The target was a UbiC transcription regulator-associated domain-containing protein from Streptosporangiales, a relative of the domains that sense small molecules in many bacterial transcription regulators. The binder was a 64-residue minibinder. Nothing here was measured: structures and outcomes alike were computed by a structure prediction model.

Target sequence: MTERKPRVVVRRALPTEPTVRGSASLFMTEAERQGVSAGRRMLYVGPEPAPVDVAEALEVGPGEPVLARRKLLLAGDVPVRIATSYLRLDLFGGTPLGEPGFVTPSLQAGIEALGHRFGRAEEHLVAREPSPQEAETLDLDPGEWVVRILRASYAADGTPVHVLETVCAASRHVFTITQVTGADEF

Starting binder sequence: MRIKHIRLVEEKAKDPDGRPVMRVELEIEYEEDGETKVRTYRRDLRPGESFTAEVYPFNELVLR

Backbone model:
Amino acid sequence: MTERKPRVVVRRALPTEPTVRGSASLFMTEAERQGVSAGRRMLYVGPEPAPVDVAEALEVGPGEPVLARRKLLLAGDVPVRIATSYLRLDLFGGTPLGEPGFVTPSLQAGIEALGHRFGRAEEHLVAREPSPQEAETLDLDPGEWVVRILRASYAADGTPVHVLETVCAASRHVFTITQVTGADEF
Amino acid sequence: MRIKHIRLVEEKAKDPDGRPVMRVELEIEYEEDGETKVRTYRRDLRPGESFTAEVYPFNELVLR
């Protein structure tokens, strides 16, 4: 079975790489570099209660709703990643980032255009078994694992502005942990 | 070894001469011989420099 199903492997890039700044989106840029047809499907845009680790990273109170932007990312027609951006409602609730549809050129560009220059990011990667919902959404085979990546981004003034949760089909990715710097304009 | 958790921190900073760097800390928690162990790597990267770690499969780490 697996030999007749195309294996899709995507190399993950970091949002701070100079070659992705100002691009349409990180995932689309990753796919373009690799000659892979990329797709995306918006799953949800709106308020929702933040998971505990997200609330802590965003410095919001327990149970306080946050703005969530959740999408499915596909390489060809193969789902590879569930990406959820969590944003503080007090900073972004009345901005274009709260509207349905994809943000152009990218969510990261939108955050910076609103005055939040990058200062620091902290990212945690864990391999684990998928939830039933994740397995269904990613069309996982039995025994397939996910890598959950939680990235908190802080503006230059220390304000937490974005938490990105990425749930990746582990067998469909190569994970590169790199930082490439350009001039003073990280 | 079996990698359990990877933590990566990226921070805009300055070296002692005031030049911009990206300060990177990579912490890898892994299991070896039934024990949990931690390794930490730290780098200050000047413009154009890189620090690369790849995971293949999730049990293998290659540093460059």
């Amino acid at each position: 079975m697996t030999e007749r199903k195309p294996r899709v492997v995507v190399r993950r890039a970091l949002p701070t790489e100079p070659t992705v700044r100002g691009s349409a989106s990180l995932f689309m840029t990753e796919a373009e570099r690799q000659g892979v047809s990329a797709g995306r499907r918006m799953l949800y845009v709106g308020p929702e209660p933040a998971p505990v680790d997200v609330a802590e990273a965003l410095e919001v109170g327990p149970g306080e709703p946050v703005l969530a932007r959740r999408k499915l990312l596909l390489a060809g027609d193969v789902p590879v990643r569930i990406a959820t951006s969590y944003l503080r409602l007090d900073l972004f609730g009345g901005t274009p980032l709260g509207e349905p549809g994809f943000v152009t050129p990218s969510l990261q560009a939108g955050i910076e255009a609103l005055g939040h220059r990058f200062g620091r990011a902290e990212e945690h990667l864990v391999a684990r078994e998928p939830s039933p919902q994740e397995a269904e959404t990613l069309d996982l085979d039995p025994g397939e694992w996910v890598v959950r990546i939680l990235r908190a981004s802080y503006a230059a003034d220390g304000t937490p502005v974005h938490v990105l949760e990425t749930v990746c089909a582990a067998s469909r990715h190569v994970f590169t942990i790199t930082q490439v710097t350009g001039a003073d304009e990280f | 070894m079996r990698i359990k958790h990877i933590r990566l921190v990226e921070e805009k900073a300055k070296d002692p001469d005031g030049r911009p760097v990206m300060r990177v800390e990579l912490e890898i928690e892994y299991e070896e011989d039934g024990e949990t162990k931690v390794r930490t790597y730290r780098r200050d990267l000047r413009p154009g420099e890189s620090f690369t770690a790849e995971v293949y499969p999730f049990n293998e780490l290659v540093l460059r």

In its modelled pose, the starting design paired two of its four strands with the target. Binder strand 1 paired backbone to backbone with target residues Gly119 to Leu125, through Ile6, Leu8, Glu10 and Lys12. Binder strand 4 did the same with target residues Phe175 to Gln179, through Phe51, Ala53 and Val55. Between them, binder Ile6 and Leu8 both reached the target's Ile177. Charged pairs sat along strand 1, with binder Arg7 facing target Glu122 and binder Glu10 facing target Arg151. At one end, binder Pro20 and Met22 met the target's Phe186; at the other, Phe58, in the loop after strand 4, touched the target's Ala127. This was the first working design, and each mutant below was compared with the working design of its moment.

The first mutant carried p.Arg7Asn in strand 1 and p.Leu45Tyr in strand 3. Relative to the working design, it was predicted to bind much worse, and it was dropped. Arg7 had formed a salt bridge with the target's Glu122 and touched His124, though it also sat near the like-charged Arg120. Leu45 had rested against the target's Gln179. Asparagine has no charge to offer Glu122, which may have contributed, but the mutant's pose was too uncertain to read new contacts, and the two edits cannot be separated.

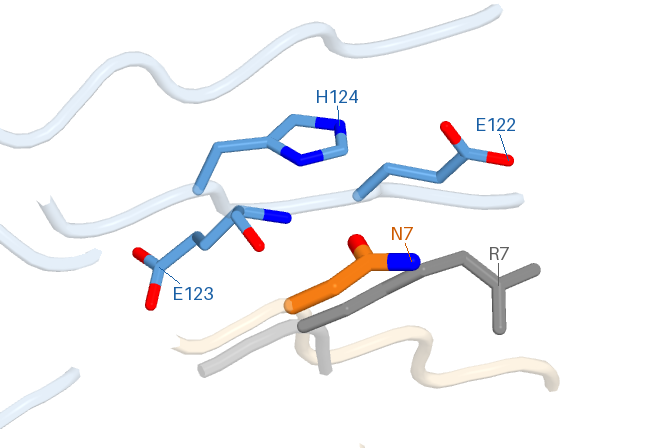
Close-up of p.Arg7Asn, with the old side chain in gray, the new one in orange and the target's Glu122, Glu123 and His124 in blue. Dashes in these pictures mark polar contacts in a single prediction; the text counts only contacts that most of the models share.

Next came p.Pro47Val, in the loop between strands 3 and 4. When introduced into this binder, it was predicted to impair binding, so the proline stayed. Pro47 had only grazed the target's Thr181, Gly182 and Ala183. The new pose was not reliable enough to show what valine did there, so the contacts left the loss unexplained.

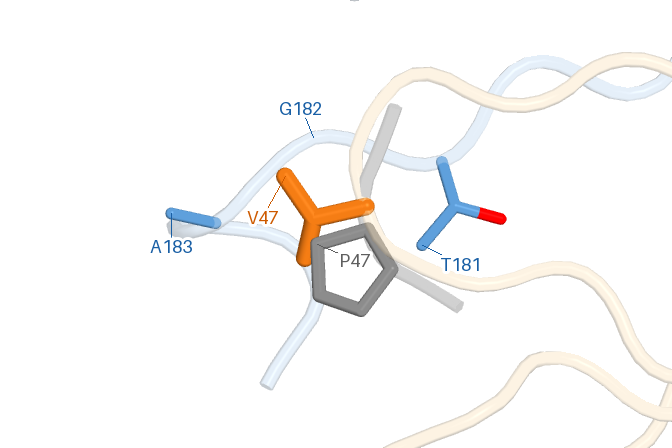
Close-up of p.Pro47Val beside the target's Thr181, Gly182 and Ala183.

The edit p.Pro57Asn fell in the loop just after strand 4. Of the two, the working design and this mutant, the better predicted binder was the mutant, by a wide margin, and it became the working design. Neither proline nor asparagine held a steady contact with the target. The neighboring Phe58, however, now also touched the target's Leu125 and Val126. Proline restricts the backbone more than asparagine does, so the swap may have let Phe58 settle better, but the contacts do not prove it.

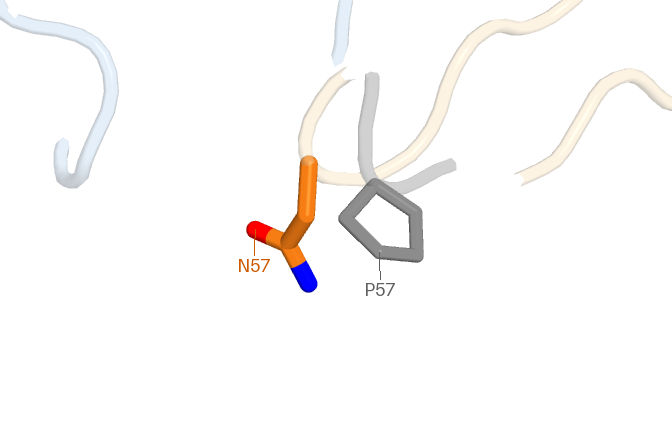
Close-up of p.Pro57Asn, where no target residue lies close enough to be drawn.

In strand 1, the edit was p.Glu11Ile. With that change, the binder was expected to bind the target less readily, and it was not kept. Both side chains rested against the target's Arg120, so the contact itself survived. What went was the negative charge beside a positive one, a plausible reason for the drop.

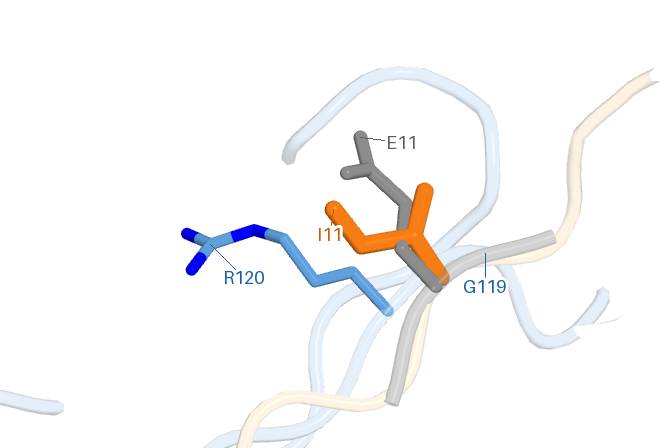
Close-up of p.Glu11Ile beside the target's Gly119 and Arg120.

Entry: p.His5Arg, near the start of strand 1, binder against the target: a large predicted regression from the working design, which therefore stood. His5 had made a hydrogen bond with the target's His124 and also touched Val126. Arg5 lost that bond and only brushed Leu125 and Val126, while binder Phe58 let go of Val126. A full charge was probably a poor match for those two greasy residues.

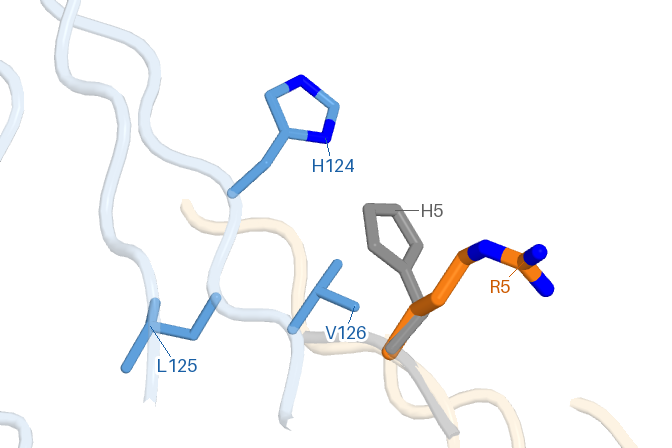
Close-up of p.His5Arg beside the target's His124, Leu125 and Val126.

Two edits then came together: p.Lys4Arg at the start of strand 1 and p.Ser50Asn in strand 4. Relative to the working design, this mutant was predicted to bind less well, and it was set aside. Lys4 had only grazed the target's Leu125 and Val126, and Arg4 added no more than a light touch on Ala127. Position 50 kept its faint contacts with Gln179 and Val180. Binder Phe58 lost Leu125, which may have mattered, but neither edit can be blamed alone.

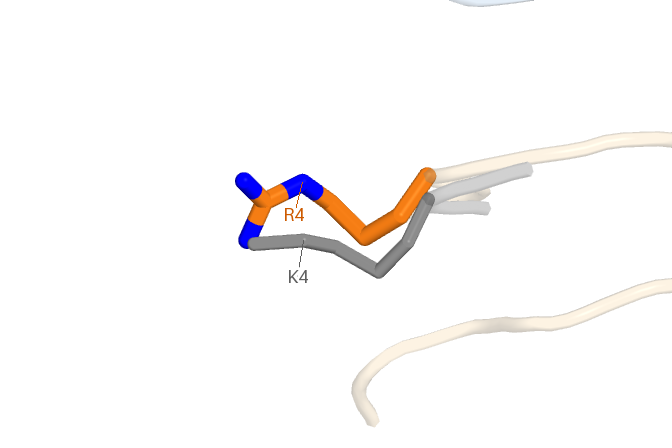
Close-up of p.Lys4Arg, where no target residue lies close enough to be drawn.

The edit p.Ile6Ala shortened a side chain in the middle of the strand 1 pairing. When introduced into this binder, it was predicted to impair binding severely, and isoleucine was retained. The backbone pairing with the target's Leu125 held, as did the side-chain contact there, but Ile177 was no longer reached. Binder Val55 picked up Ile177, while Phe58 lost Val126. Alanine was probably too small to fill the space.

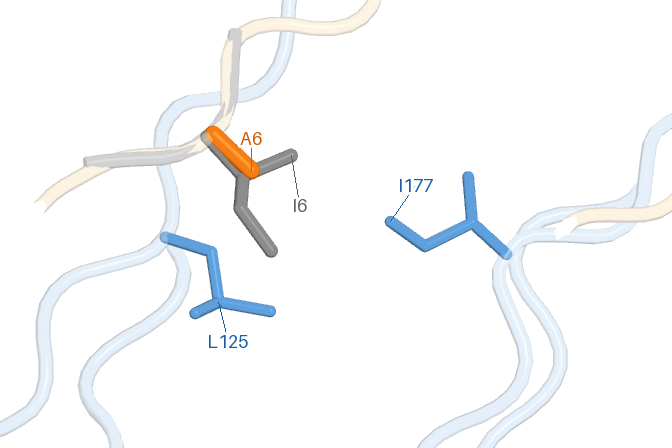
Close-up of p.Ile6Ala beside the target's Leu125 and Ile177.

Two residues along, the edit was p.Leu8Tyr. Of the two, the working design and this mutant, the better predicted binder was the mutant, and it was carried forward. Tyr8 kept everything Leu8 had: backbone pairing with the target's Glu123 and contact with Glu123 and Ile177. Around it, binder Glu10 gained Phe118 and Ala121, while Ile6 lost Ile177 and Met22 lost Phe118. The larger aromatic ring may have covered more of the surface, though this mixed exchange explains the gain only in part.

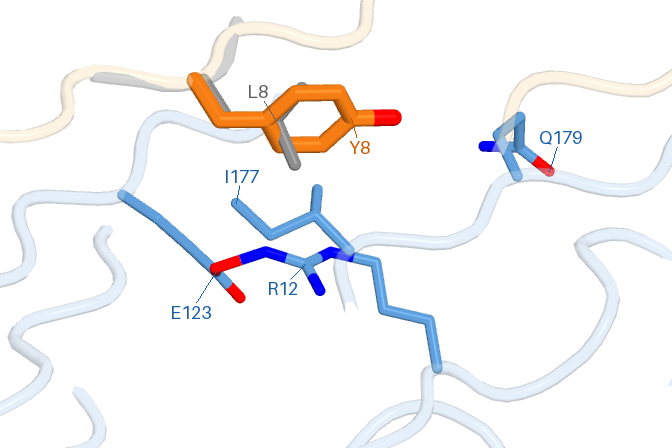
Close-up of p.Leu8Tyr beside the target's Arg12, Glu123, Ile177 and Gln179.

The edit p.Ser50Ala returned to strand 4. With it, the binder was expected to bind the target about as before, and serine was kept. Ser50 had rested against the target's Val180, which Ala50 touched more lightly, while binder Met22 regained Phe118. Serine and alanine are close in size, which fits so small an effect.

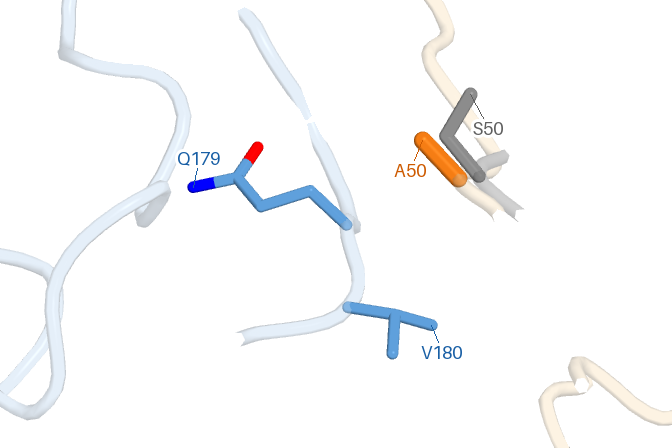
Close-up of p.Ser50Ala beside the target's Gln179 and Val180.

Entry: p.Phe51His, the neighboring strand 4 residue, binder against the target: a predicted regression from the working design, which remained in place. Phe51 had paired through its backbone with the target's Gln179. His51 lost that pairing and only skimmed Val180, and the whole pose shifted. Binder Glu10 and Met22 also lost Gln179, and Pro47 lost Ala183, despite new contacts made by Met22, Leu26 and Val55. Histidine is more polar than phenylalanine, which may have unsettled the strand.

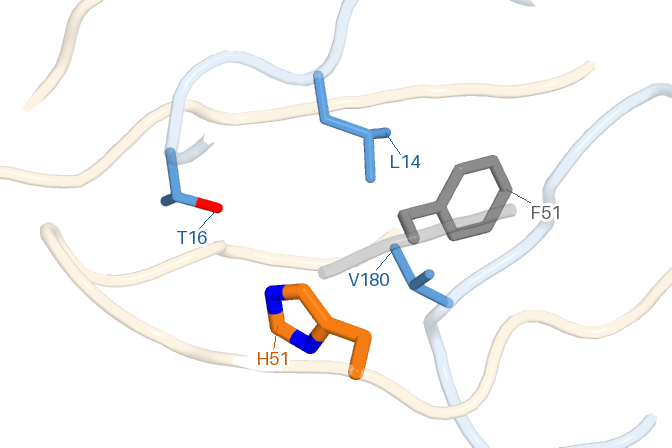
Close-up of p.Phe51His, with the old binder laid onto the new pose, beside the target's Leu14, Thr16 and Val180.

Another pair followed: p.Lys12Asn at the far end of strand 1 and p.Pro47Lys in the loop before strand 4. Relative to the working design, this mutant was predicted to bind about equally well, and it was not adopted. Position 12 kept its backbone pairing with the target's Gly119; Asn12 added a side-chain hydrogen bond to the backbone of Phe118 and touched Phe186. Lys47 kept Ala183, lost Phe186 and gained a salt bridge with Asp184. These new polar contacts probably did little more than replace what was lost.

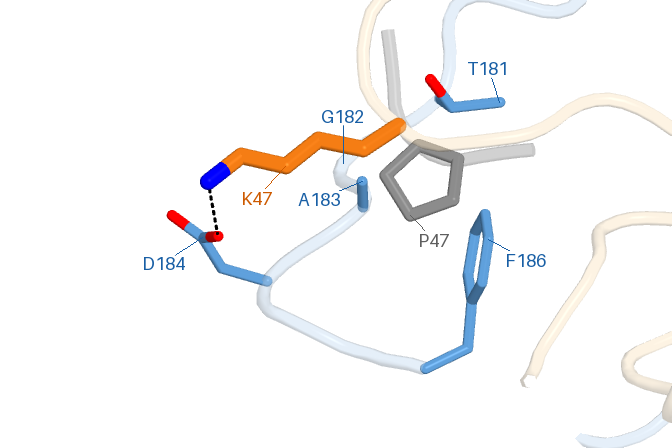
Close-up of p.Pro47Lys beside the target's Thr181, Gly182, Ala183, Asp184 and Phe186.

Position 12 was then changed alone, as p.Lys12Glu. When introduced into this binder, it was predicted to have no real effect on binding, so lysine stayed. Glu12 exchanged contact with the target's Phe118 for a salt bridge with Arg117, and the backbone pairing with Gly119 held. Binder Val9 lost Arg120 and Glu10 lost Phe118, which may have offset the new charge pair.

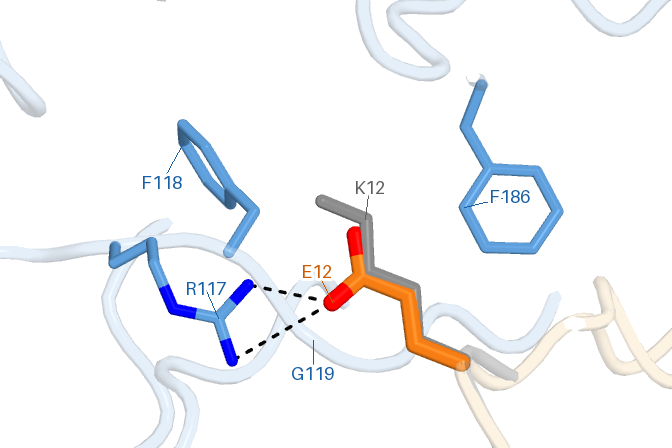
Close-up of p.Lys12Glu beside the target's Arg117, Phe118, Gly119 and Phe186.

The next mutant joined p.Thr52Asn in strand 4 to p.Phe58Trp in the loop beyond it. Of the two, the working design and this mutant, the better predicted binder was the mutant, which became the working design. Thr52 had barely met the target, whereas Asn52 formed a hydrogen bond with Thr178. Trp58 kept Leu125, Ala127, Trp145 and Val147, gave up Val126 and gained Phe175. A broad aromatic side chain suits so greasy a pocket, but the two edits share the credit.

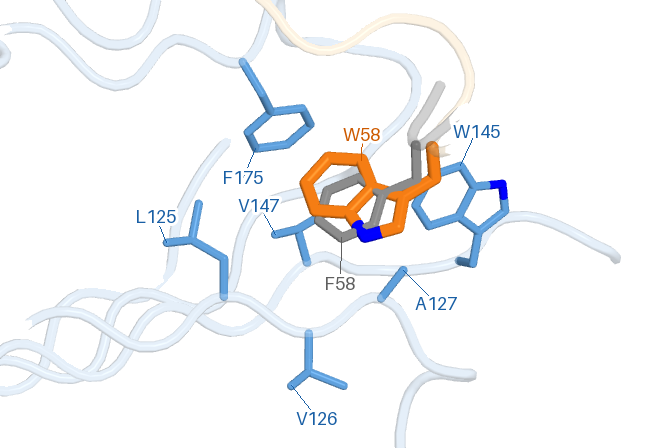
Close-up of p.Phe58Trp beside the target's Leu125, Val126, Ala127, Trp145, Val147 and Phe175.

Position 58 changed again, on its own, with p.Trp58Leu. With leucine there, the binder was expected to bind the target less readily, and tryptophan was kept. Leu58 still touched the target's Ala127 and Val147 but lost Leu125, Trp145 and Phe175. Binder Ile6 also lost Ile177, while Tyr56 gained Val174. Leucine is greasy enough but probably too small to span the pocket.

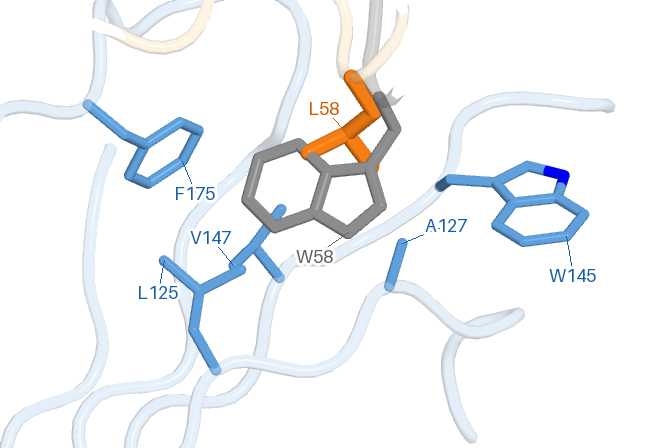
Close-up of p.Trp58Leu beside the target's Leu125, Ala127, Trp145, Val147 and Phe175.

Entry: p.Ile6Thr, back in strand 1, binder against the target: a predicted regression from the working design, which was left unchanged. As with alanine, the backbone pairing and side-chain contact with the target's Leu125 survived and Ile177 was lost. Binder Tyr8 gained Leu14. Threonine is smaller and more polar than isoleucine, a likely reason for the loss.

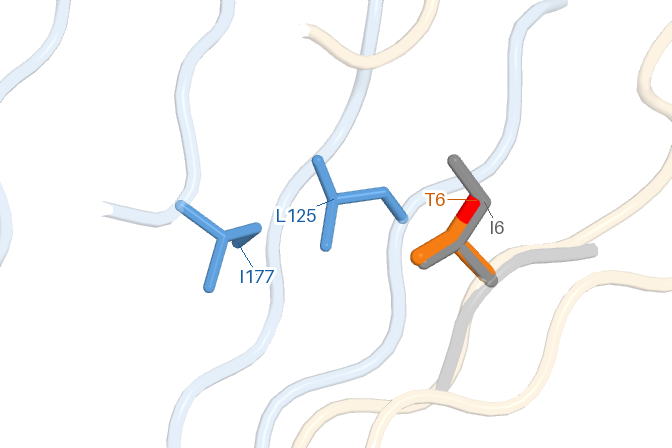
Close-up of p.Ile6Thr beside the target's Leu125 and Ile177.

The best design overall therefore carried p.Leu8Tyr, p.Thr52Asn, p.Pro57Asn and p.Phe58Trp, and was predicted to bind far better than the starting design.

Final binder sequence: MRIKHIRYVEEKAKDPDGRPVMRVELEIEYEEDGETKVRTYRRDLRPGESFNAEVYNWNELVLR

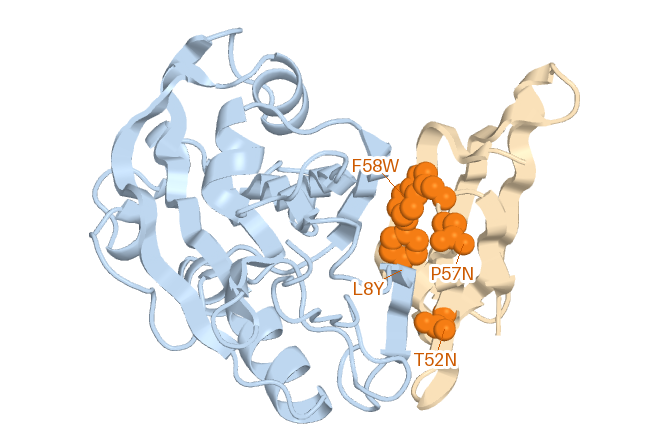
The whole final complex, with the target in pale blue, the binder in pale orange and the side chains that differ from the start as orange spheres.

What this target wanted, as far as the predictions show, was a binder whose strands 1 and 4 pair with its own strands. At position 6 they favored a bulky, greasy side chain reaching Ile177, since both alanine and threonine lost ground. At position 8 they favored tyrosine over leucine, and at position 58 tryptophan over leucine, in the pocket lined by Leu125, Ala127, Trp145, Val147 and Phe175. Tryptophan's edge over phenylalanine there was seen only alongside Asn52, whose own value remains open.

They favored histidine over arginine at position 5, beside His124, and an acidic residue over isoleucine at position 11, beside Arg120. Phenylalanine was preferred to histidine at position 51. Asparagine at position 57 was predicted to help greatly without touching the target, a reminder that loop residues can matter indirectly. Position 12 tolerated glutamate, and position 50 tolerated alanine. At position 47 valine was unfavorable, while lysine was tested only together with Asn12, with no net change expected. Changing Arg7 and Leu45 together was strongly disfavored, though which mattered more is unknown.

The predictions advised against trimming the greasy contacts to Ile177 and the position 58 pocket, placing a full positive charge at position 5, or disturbing the strand 4 pairing.